Nanobody design against a Roadblock/LAMTOR2 protein

The target was the Roadblock/LAMTOR2 domain-containing protein of Deinococcus radiodurans.

Target sequence: MRHFPASLWSCESCGGFLLCLKRRPVLSASVAASVPFALQRSFPMTMLSKPERLKSILQNLRISLPELRGAMVATTDGLPIAQAFSDNTDANRVAAMAATALGLGKRINDTLGTGSLNEMSVSGVDGQVFIYSVGAKGVLAVVAPAGTNLGLLHMEARDAAQAVASVL

Starting nanobody, numbered sequentially: QVQLVETGGGLVQPGGSLRLSCTASGFTGSITRMTWYRQAPGKQRELVAVIYVKSGFINYTDSVRGRFTISRDNTKNMVYLQMNSLKPEDTAVYYCNVGYEASWGQGTQVTVSS

Computed backbone of the complex, before any changes:
Amino acid sequence: MRHFPASLWSCESCGGFLLCLKRRPVLSASVAASVPFALQRSFPMTMLSKPERLKSILQNLRISLPELRGAMVATTDGLPIAQAFSDNTDANRVAAMAATALGLGKRINDTLGTGSLNEMSVSGVDGQVFIYSVGAKGVLAVVAPAGTNLGLLHMEARDAAQAVASVL
Amino acid sequence: QVQLVETGGGLVQPGGSLRLSCTASGFTGSITRMTWYRQAPGKQRELVAVIYVKSGFINYTDSVRGRFTISRDNTKNMVYLQMNSLKPEDTAVYYCNVGYEASWGQGTQVTVSS
């Protein structure tokens, strides 16, 4: 294990394997100078697809708020792009409902003169759903159980939404 | 491209202390939050501590509250984690992050064993 392969990185998350040894050019020739390529510069953004990058952001959000039941990114047209739920959630249905709710919230604010939408929320006896605009065409939905620290939830969700927007 | 470099890990006995450091570079825009995570063998990565740059608000996971202290250097893109009263269950690779950056550094190993 030396030194390079892996890559250390490959860390423990890699399951110990140098998954890094495949055709990724990343490990090929240029190991000449220094640390293993795969470990030297973790470039997930250049090597991850847009859905994978979004899923990583959602997983980090759930790590930061472990009580969350889940989170999803969708288009304002109601198409799911990425999700991280604890259970079997119908992504198509949730994305469509979240996009519709966001549009309704914007219309309510326009009609009543309350300004740009901060978020739309739906509160039930066992939890809440918060729905945020993400850029011009994205929607972030976050589902939390009752008793969640809402101040912390909003801080984390708004920062996550900014990260999502930079990917979209 | 954002690069994150964690240092300061090592082997320490229970009750001991370590101070981790993280340097973030290569990013555009302002950093809104800085975080420490950890991942023990066979476990999922978990949040350890977060500091919000603008408000100064700090939060910790319950298992480290009162023992770990997150701080940052206001003039540099550095974040620190002072870990006191270390326990064997704190053994993990520790990672920092800024914002919700999807890329990760190599991490720094912390091992607490008698």

All structures and binding outcomes here are computed predictions, not measurements.

1. The first step combined V50M/S55T in CDR2 with Y100A/E101D in CDR3. The starting design had no reliable pose from which to read contacts. Under these replacements, predicted affinity went down. The variant could not be placed either, leaving the loss unexplained.

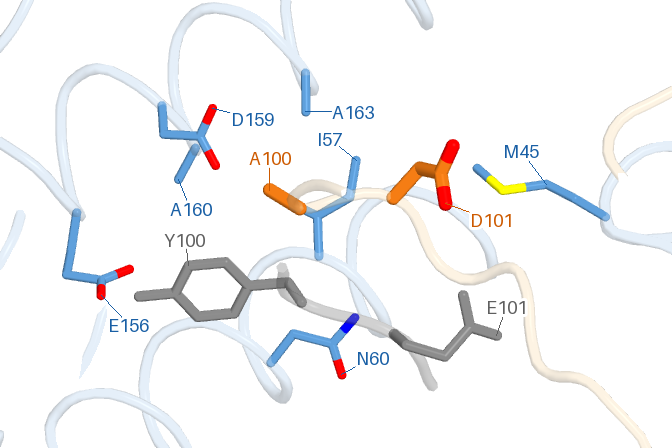
Y100A/E101D near target N60, E156 and D159, with old side chains gray, new ones orange and target residues blue. The close-ups each come from a single predicted structure, whose polar contacts are dashed; the discussion ignores those that don't recur across predictions.

2. A102Y replaced a CDR3 alanine with no assignable contacts. The variant, set against the start, was a stronger predicted binder and became the incumbent. A credible pose emerged, with Y102 against target R53 and V167 and its backbone hydrogen-bonded to target S56. The ring probably covered surface beyond a methyl group's reach.

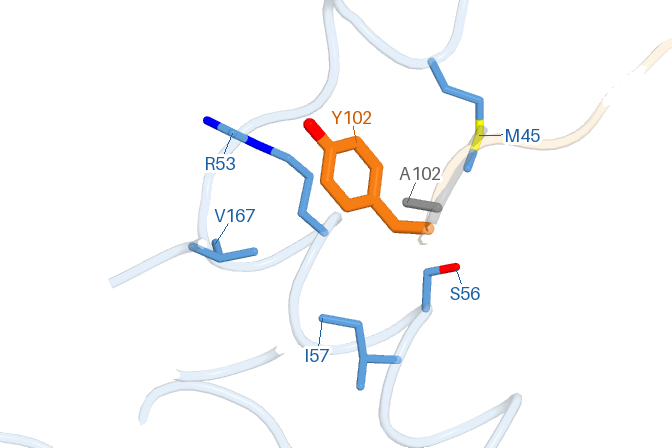
A102Y with target R53, S56 and V167.

3. R33E/N59G altered CDR1 and CDR2. R33 had formed a salt bridge with target E156, hydrogen-bonded to S64 and lain against D159, while binder N59 grazed target L152. With both applied, modelled binding was sharply reduced. No dependable pose remained. Glutamate beside target carboxylates was plausibly repelled, though N59G was not tested separately.

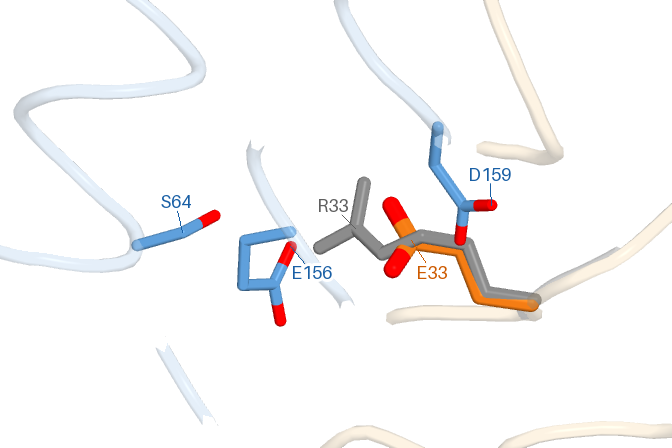
R33E laid onto the earlier pose, with target S64, E156 and D159.

4. Y100A/S103F changed CDR3. Y100 had nestled among target I57, N60, L61, E156, D159 and A160, hydrogen-bonding to S64 and E156; binder S103 had no lasting contact. Under this pair, predicted affinity fell steeply. The pose became uncertain, and losing the well-enclosed tyrosine seemed the likelier cause.

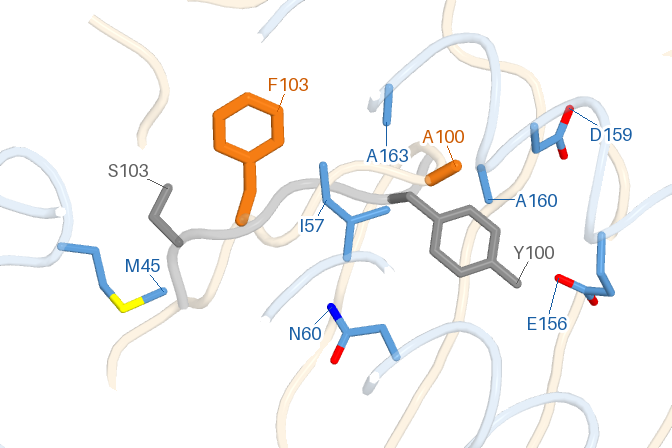
Y100A/S103F laid onto the earlier pose, with target I57, N60, E156 and D159.

5. Y100H/Y102E replaced both the tyrosine bonded to target S64 and E156 and the one against target R53 and V167. This variant was a much weaker predicted binder than the incumbent. It had no trustworthy pose. Although glutamate might pair with target R53, both replacements probably surrendered too much nonpolar surface.

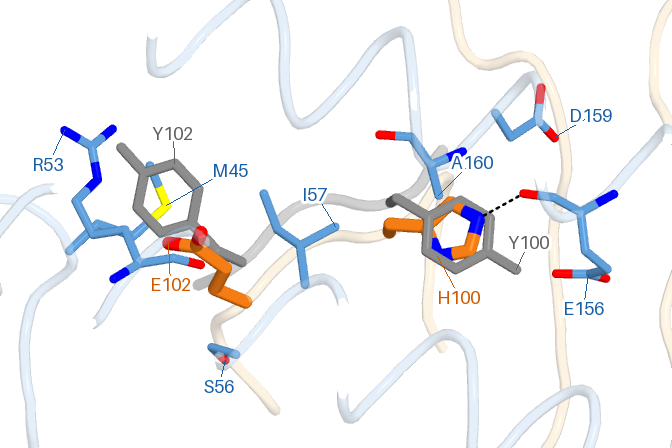
Y100H/Y102E with target R53, I57, E156 and D159.

6. G56N added a side chain at a CDR2 position without stable target contact. With it applied, binding was predicted to be maintained, and the incumbent stayed. The pose shifted, but N56 also found no partner, consistent with a position outside the interface.

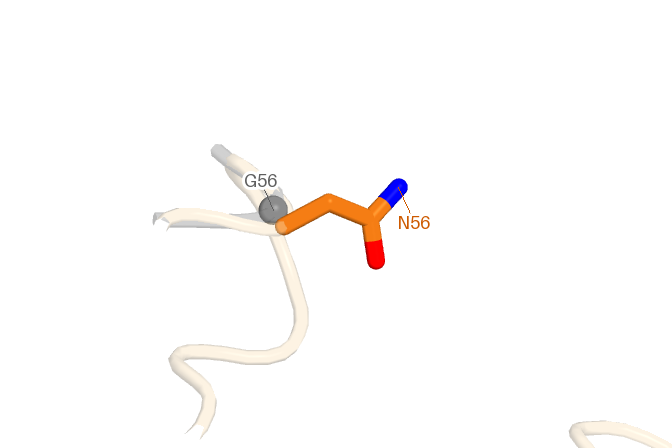
G56N, with no target residue close enough to draw.

7. G99N/S103R changed CDR3 residues that made no persistent target contact. Under these replacements, computed affinity went up, and both were carried forward. In a shifted pose, N99 brushed target A163 and R103 rested on target M45, while Y102 lost its backbone bond to target S56. Added peripheral contact may have outweighed that loss, but neither replacement could be credited alone.

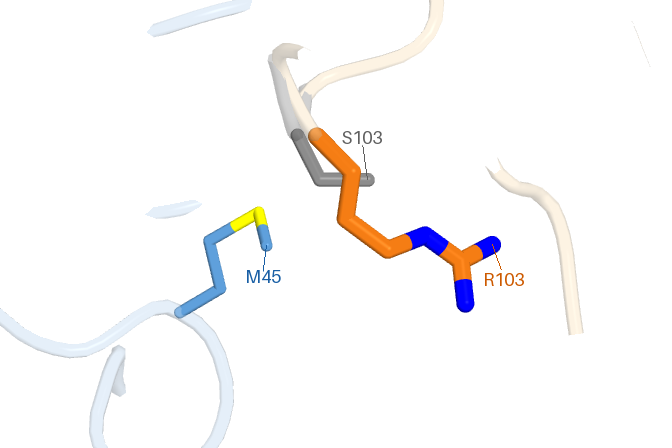
S103R with target M45, the old binder laid onto the new pose.

8. The next step was T32V/Y52R/Y100A/Y102V. In CDR1, T32 had skimmed target D159; in CDR2, Y52 had lain against target M155 and E156, hydrogen-bonding to the latter. Y100 and Y102 supplied the main CDR3 contacts. The variant was a far weaker predicted binder than the incumbent. It could not be placed reliably, probably because so much aromatic packing disappeared together.

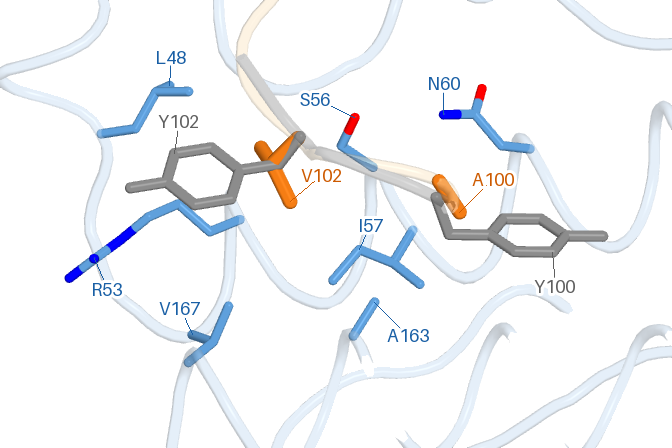
Y100A/Y102V laid onto the earlier pose, with target R53, I57, N60 and V167.

9. R33K/Y52H/F57H/I58L replaced both R33 and Y52, which bonded to target E156, along with F57, which grazed target L152, and the noncontacting I58. With these applied, modelled binding was reduced. In a shifted pose, K33 kept the salt bridge and the bond to target S64 but no longer lay against D159. H52 kept its hydrogen bond and target M155 contact but lost packing with E156. H57 met target M155, and L58 remained free. Preserving polar bonds with smaller side chains was apparently insufficient.

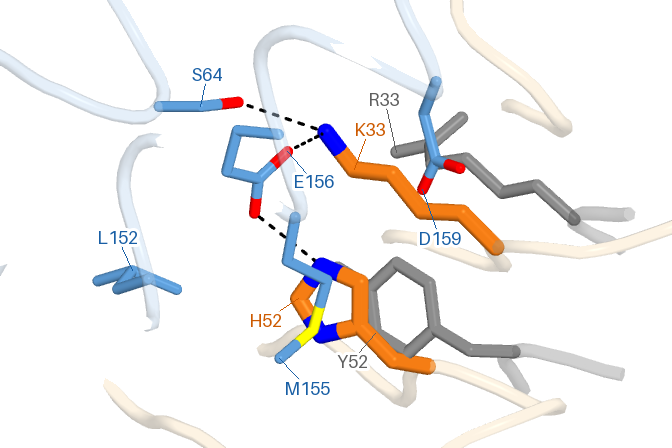
Y52H/R33K with target S64, M155, E156 and D159.

10. Y52A/Y100W/Y102F/R103T replaced the interface tyrosines of CDR2 and CDR3, plus the arginine on target M45. Under this set, predicted affinity dropped greatly. No convincing pose survived. Alanine removed the ring at 52, and tryptophan may have fitted poorly at 100, but their effects could not be separated from the others.

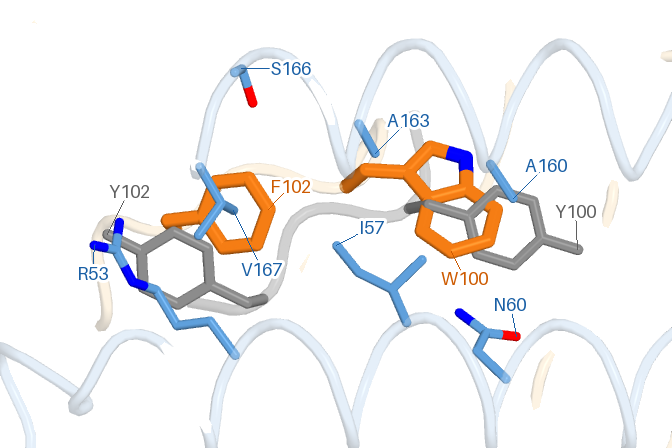
Y100W/Y102F with target R53, I57, N60 and V167.

11. I58E put a charge at a CDR2 position with no regular target contact. The variant was a roughly equivalent predicted binder and was not kept. The pose moved, but E58 stayed unengaged, which probably explained the tolerance.

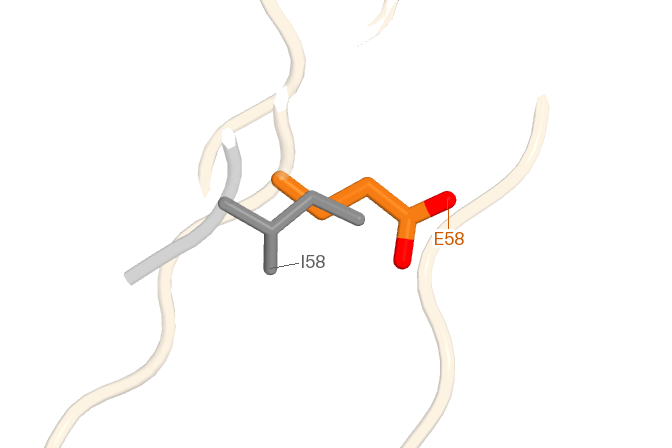
I58E, with no target residue near enough to show.

12. S55E lengthened a CDR2 side chain that had no settled target contact. With it applied, binding was predicted to be enhanced, making this the incumbent. The pose adjusted, E55 leaned on target M155, and Y52 gained contact with target L152. No salt bridge appeared for E55, so the benefit probably came from packing.

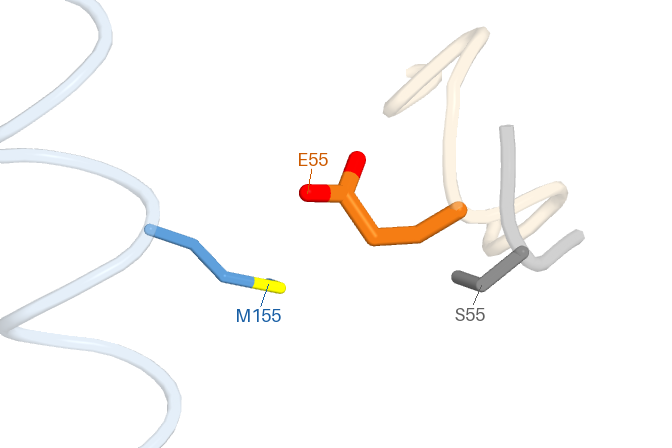
S55E with target M155.

13. F57L replaced a CDR2 ring that now only brushed target M155. Under F57L, computed affinity held steady, and the incumbent remained. L57 sat more fully against that methionine in a different pose, suggesting that an aromatic ring was dispensable here.

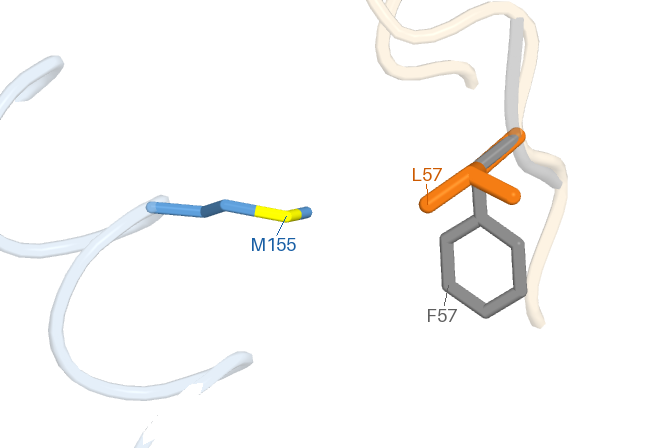
F57L with target M155, the old binder laid onto the new pose.

14. R33K/E55D/F57Y/Y100W altered R33 and Y100, both bonded to target S64 and E156, and E55 and F57, both adjoining target M155. The variant was a far weaker predicted binder than the incumbent. Its pose was unresolved. Since K33 had permitted a pose in step 9, suspicion fell more on the bulkier W100 or shorter D55, without isolating either.

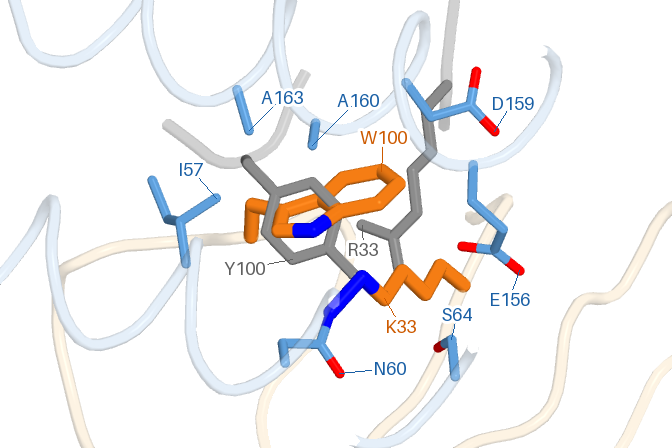
Y100W/R33K with target N60, S64, E156 and D159.

15. R33Y alone replaced the arginine contacting target S64, E156 and D159. With it applied, modelled binding was greatly reduced. The variant had no reliable placement. A neutral, rigid ring could not reproduce the salt bridge, supporting a need for a long cationic side chain against this acidic patch.

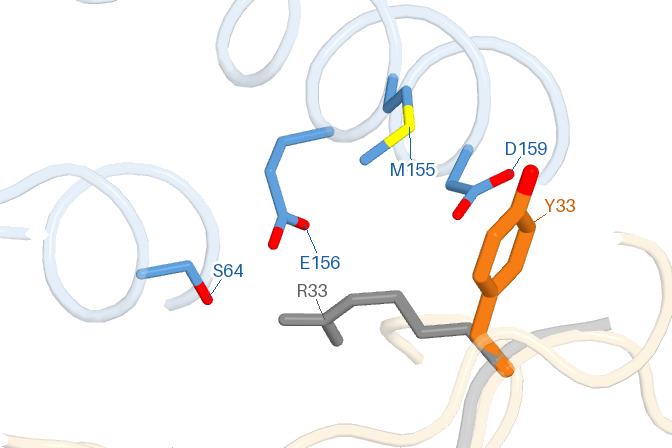
R33Y laid onto the earlier pose, with target S64, E156 and D159.

16. N59T changed a CDR2 residue that by now lacked consistent target contact. Under N59T, predicted affinity was essentially unchanged, and the replacement was not retained. Despite a shift in pose, T59 gained no contact, so exchanging small polar groups apparently mattered little.

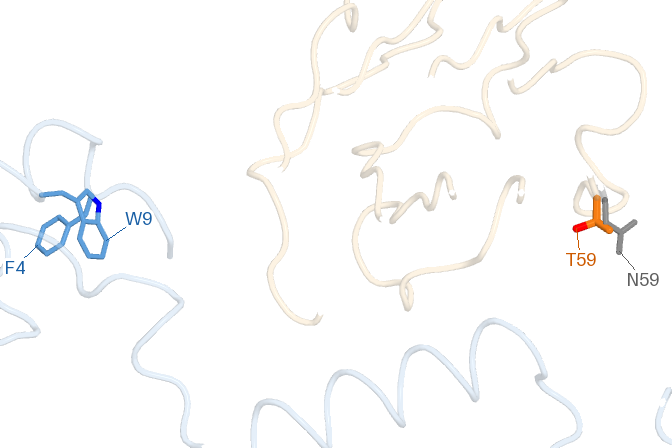
N59T with target F4 and W9.

17. T32I/N99R/Y100F/E101D replaced the extensively engaged Y100 and several lightly engaged residues: T32 by target D159 and Q162, N99 by A163, and E101 by N60. The variant was a much weaker predicted binder than the incumbent. No secure pose remained. Phenylalanine lacked the hydroxyl for hydrogen bonding to target S64 and E156, a plausible but unisolated cause.

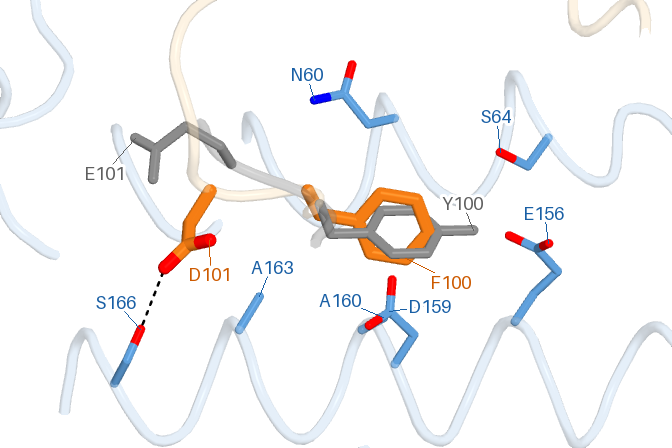
Y100F/E101D with target N60, S64, E156 and D159.

18. T32N/G56N/F57L/N59L altered T32, lightly touching target D159 and Q162; F57, grazing target M155; and the noncontacting G56 and N59. With these applied, binding was predicted to be enhanced, and all were kept. In a shifted pose, L57 settled against target M155, L59 brushed L152, and N32 still skimmed D159. N56 remained free, and Y102 lost a contact with target L48. G56N and F57L had each been neutral alone, so T32N, N59L or the combination may have supplied the gain.

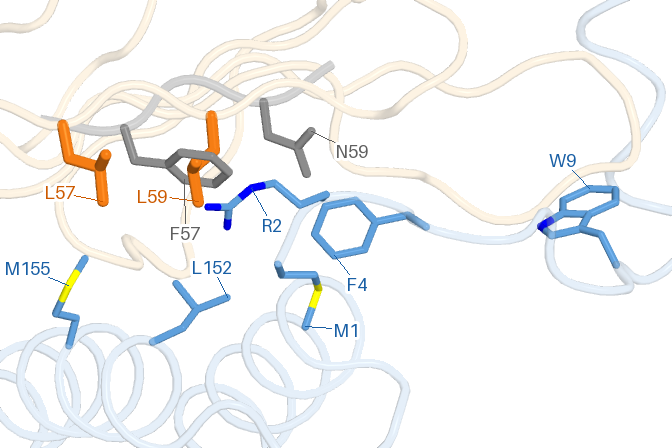
N59L/F57L with target L152, M155, F4 and W9.

The step 18 design was the best overall, with a confidently modelled interface and far stronger predicted binding than the start.

Final nanobody: QVQLVETGGGLVQPGGSLRLSCTASGFTGSINRMTWYRQAPGKQRELVAVIYVKENLILYTDSVRGRFTISRDNTKNMVYLQMNSLKPEDTAVYYCNVNYEYRWGQGTQVTVSS

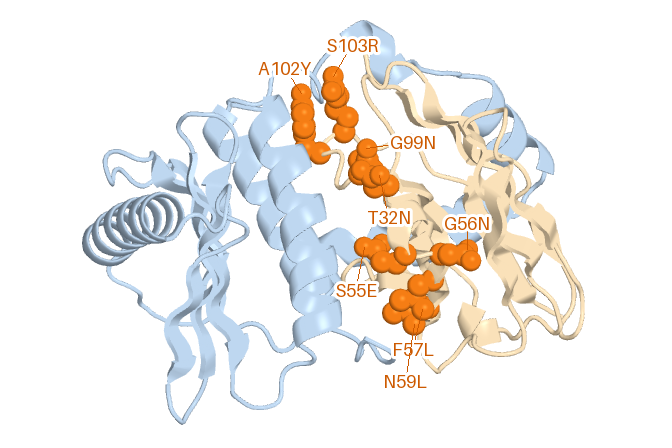
The final complex, with the target pale blue, the binder pale orange and side chains differing from the start as orange spheres.

The predictions favored a binder that covered a helical target surface with both polar bonds and close packing. At binder position 33 they favored arginine, pairing with target E156 and hydrogen-bonding to S64. At 100 they favored tyrosine, bonding to the same residues while its ring lay among target I57, N60, L61, D159 and A160. Every variant replacing Y100 fared worse, although each carried other changes.

Around that core, the models preferred Y102 against target R53 and V167, and Y52 against target L152, M155 and E156. A longer side chain at 55, here glutamate, suited target M155, and leucine sufficed at 57. Framework Y37 and W104 contacted target I63 and N60, respectively, but were never varied. Binder positions 56, 58 and 59 tolerated the single replacements tried. The predictions argued against removing the positive charge at 33, or stripping rings or hydroxyls from the interface tyrosines, even through replacements that looked conservative.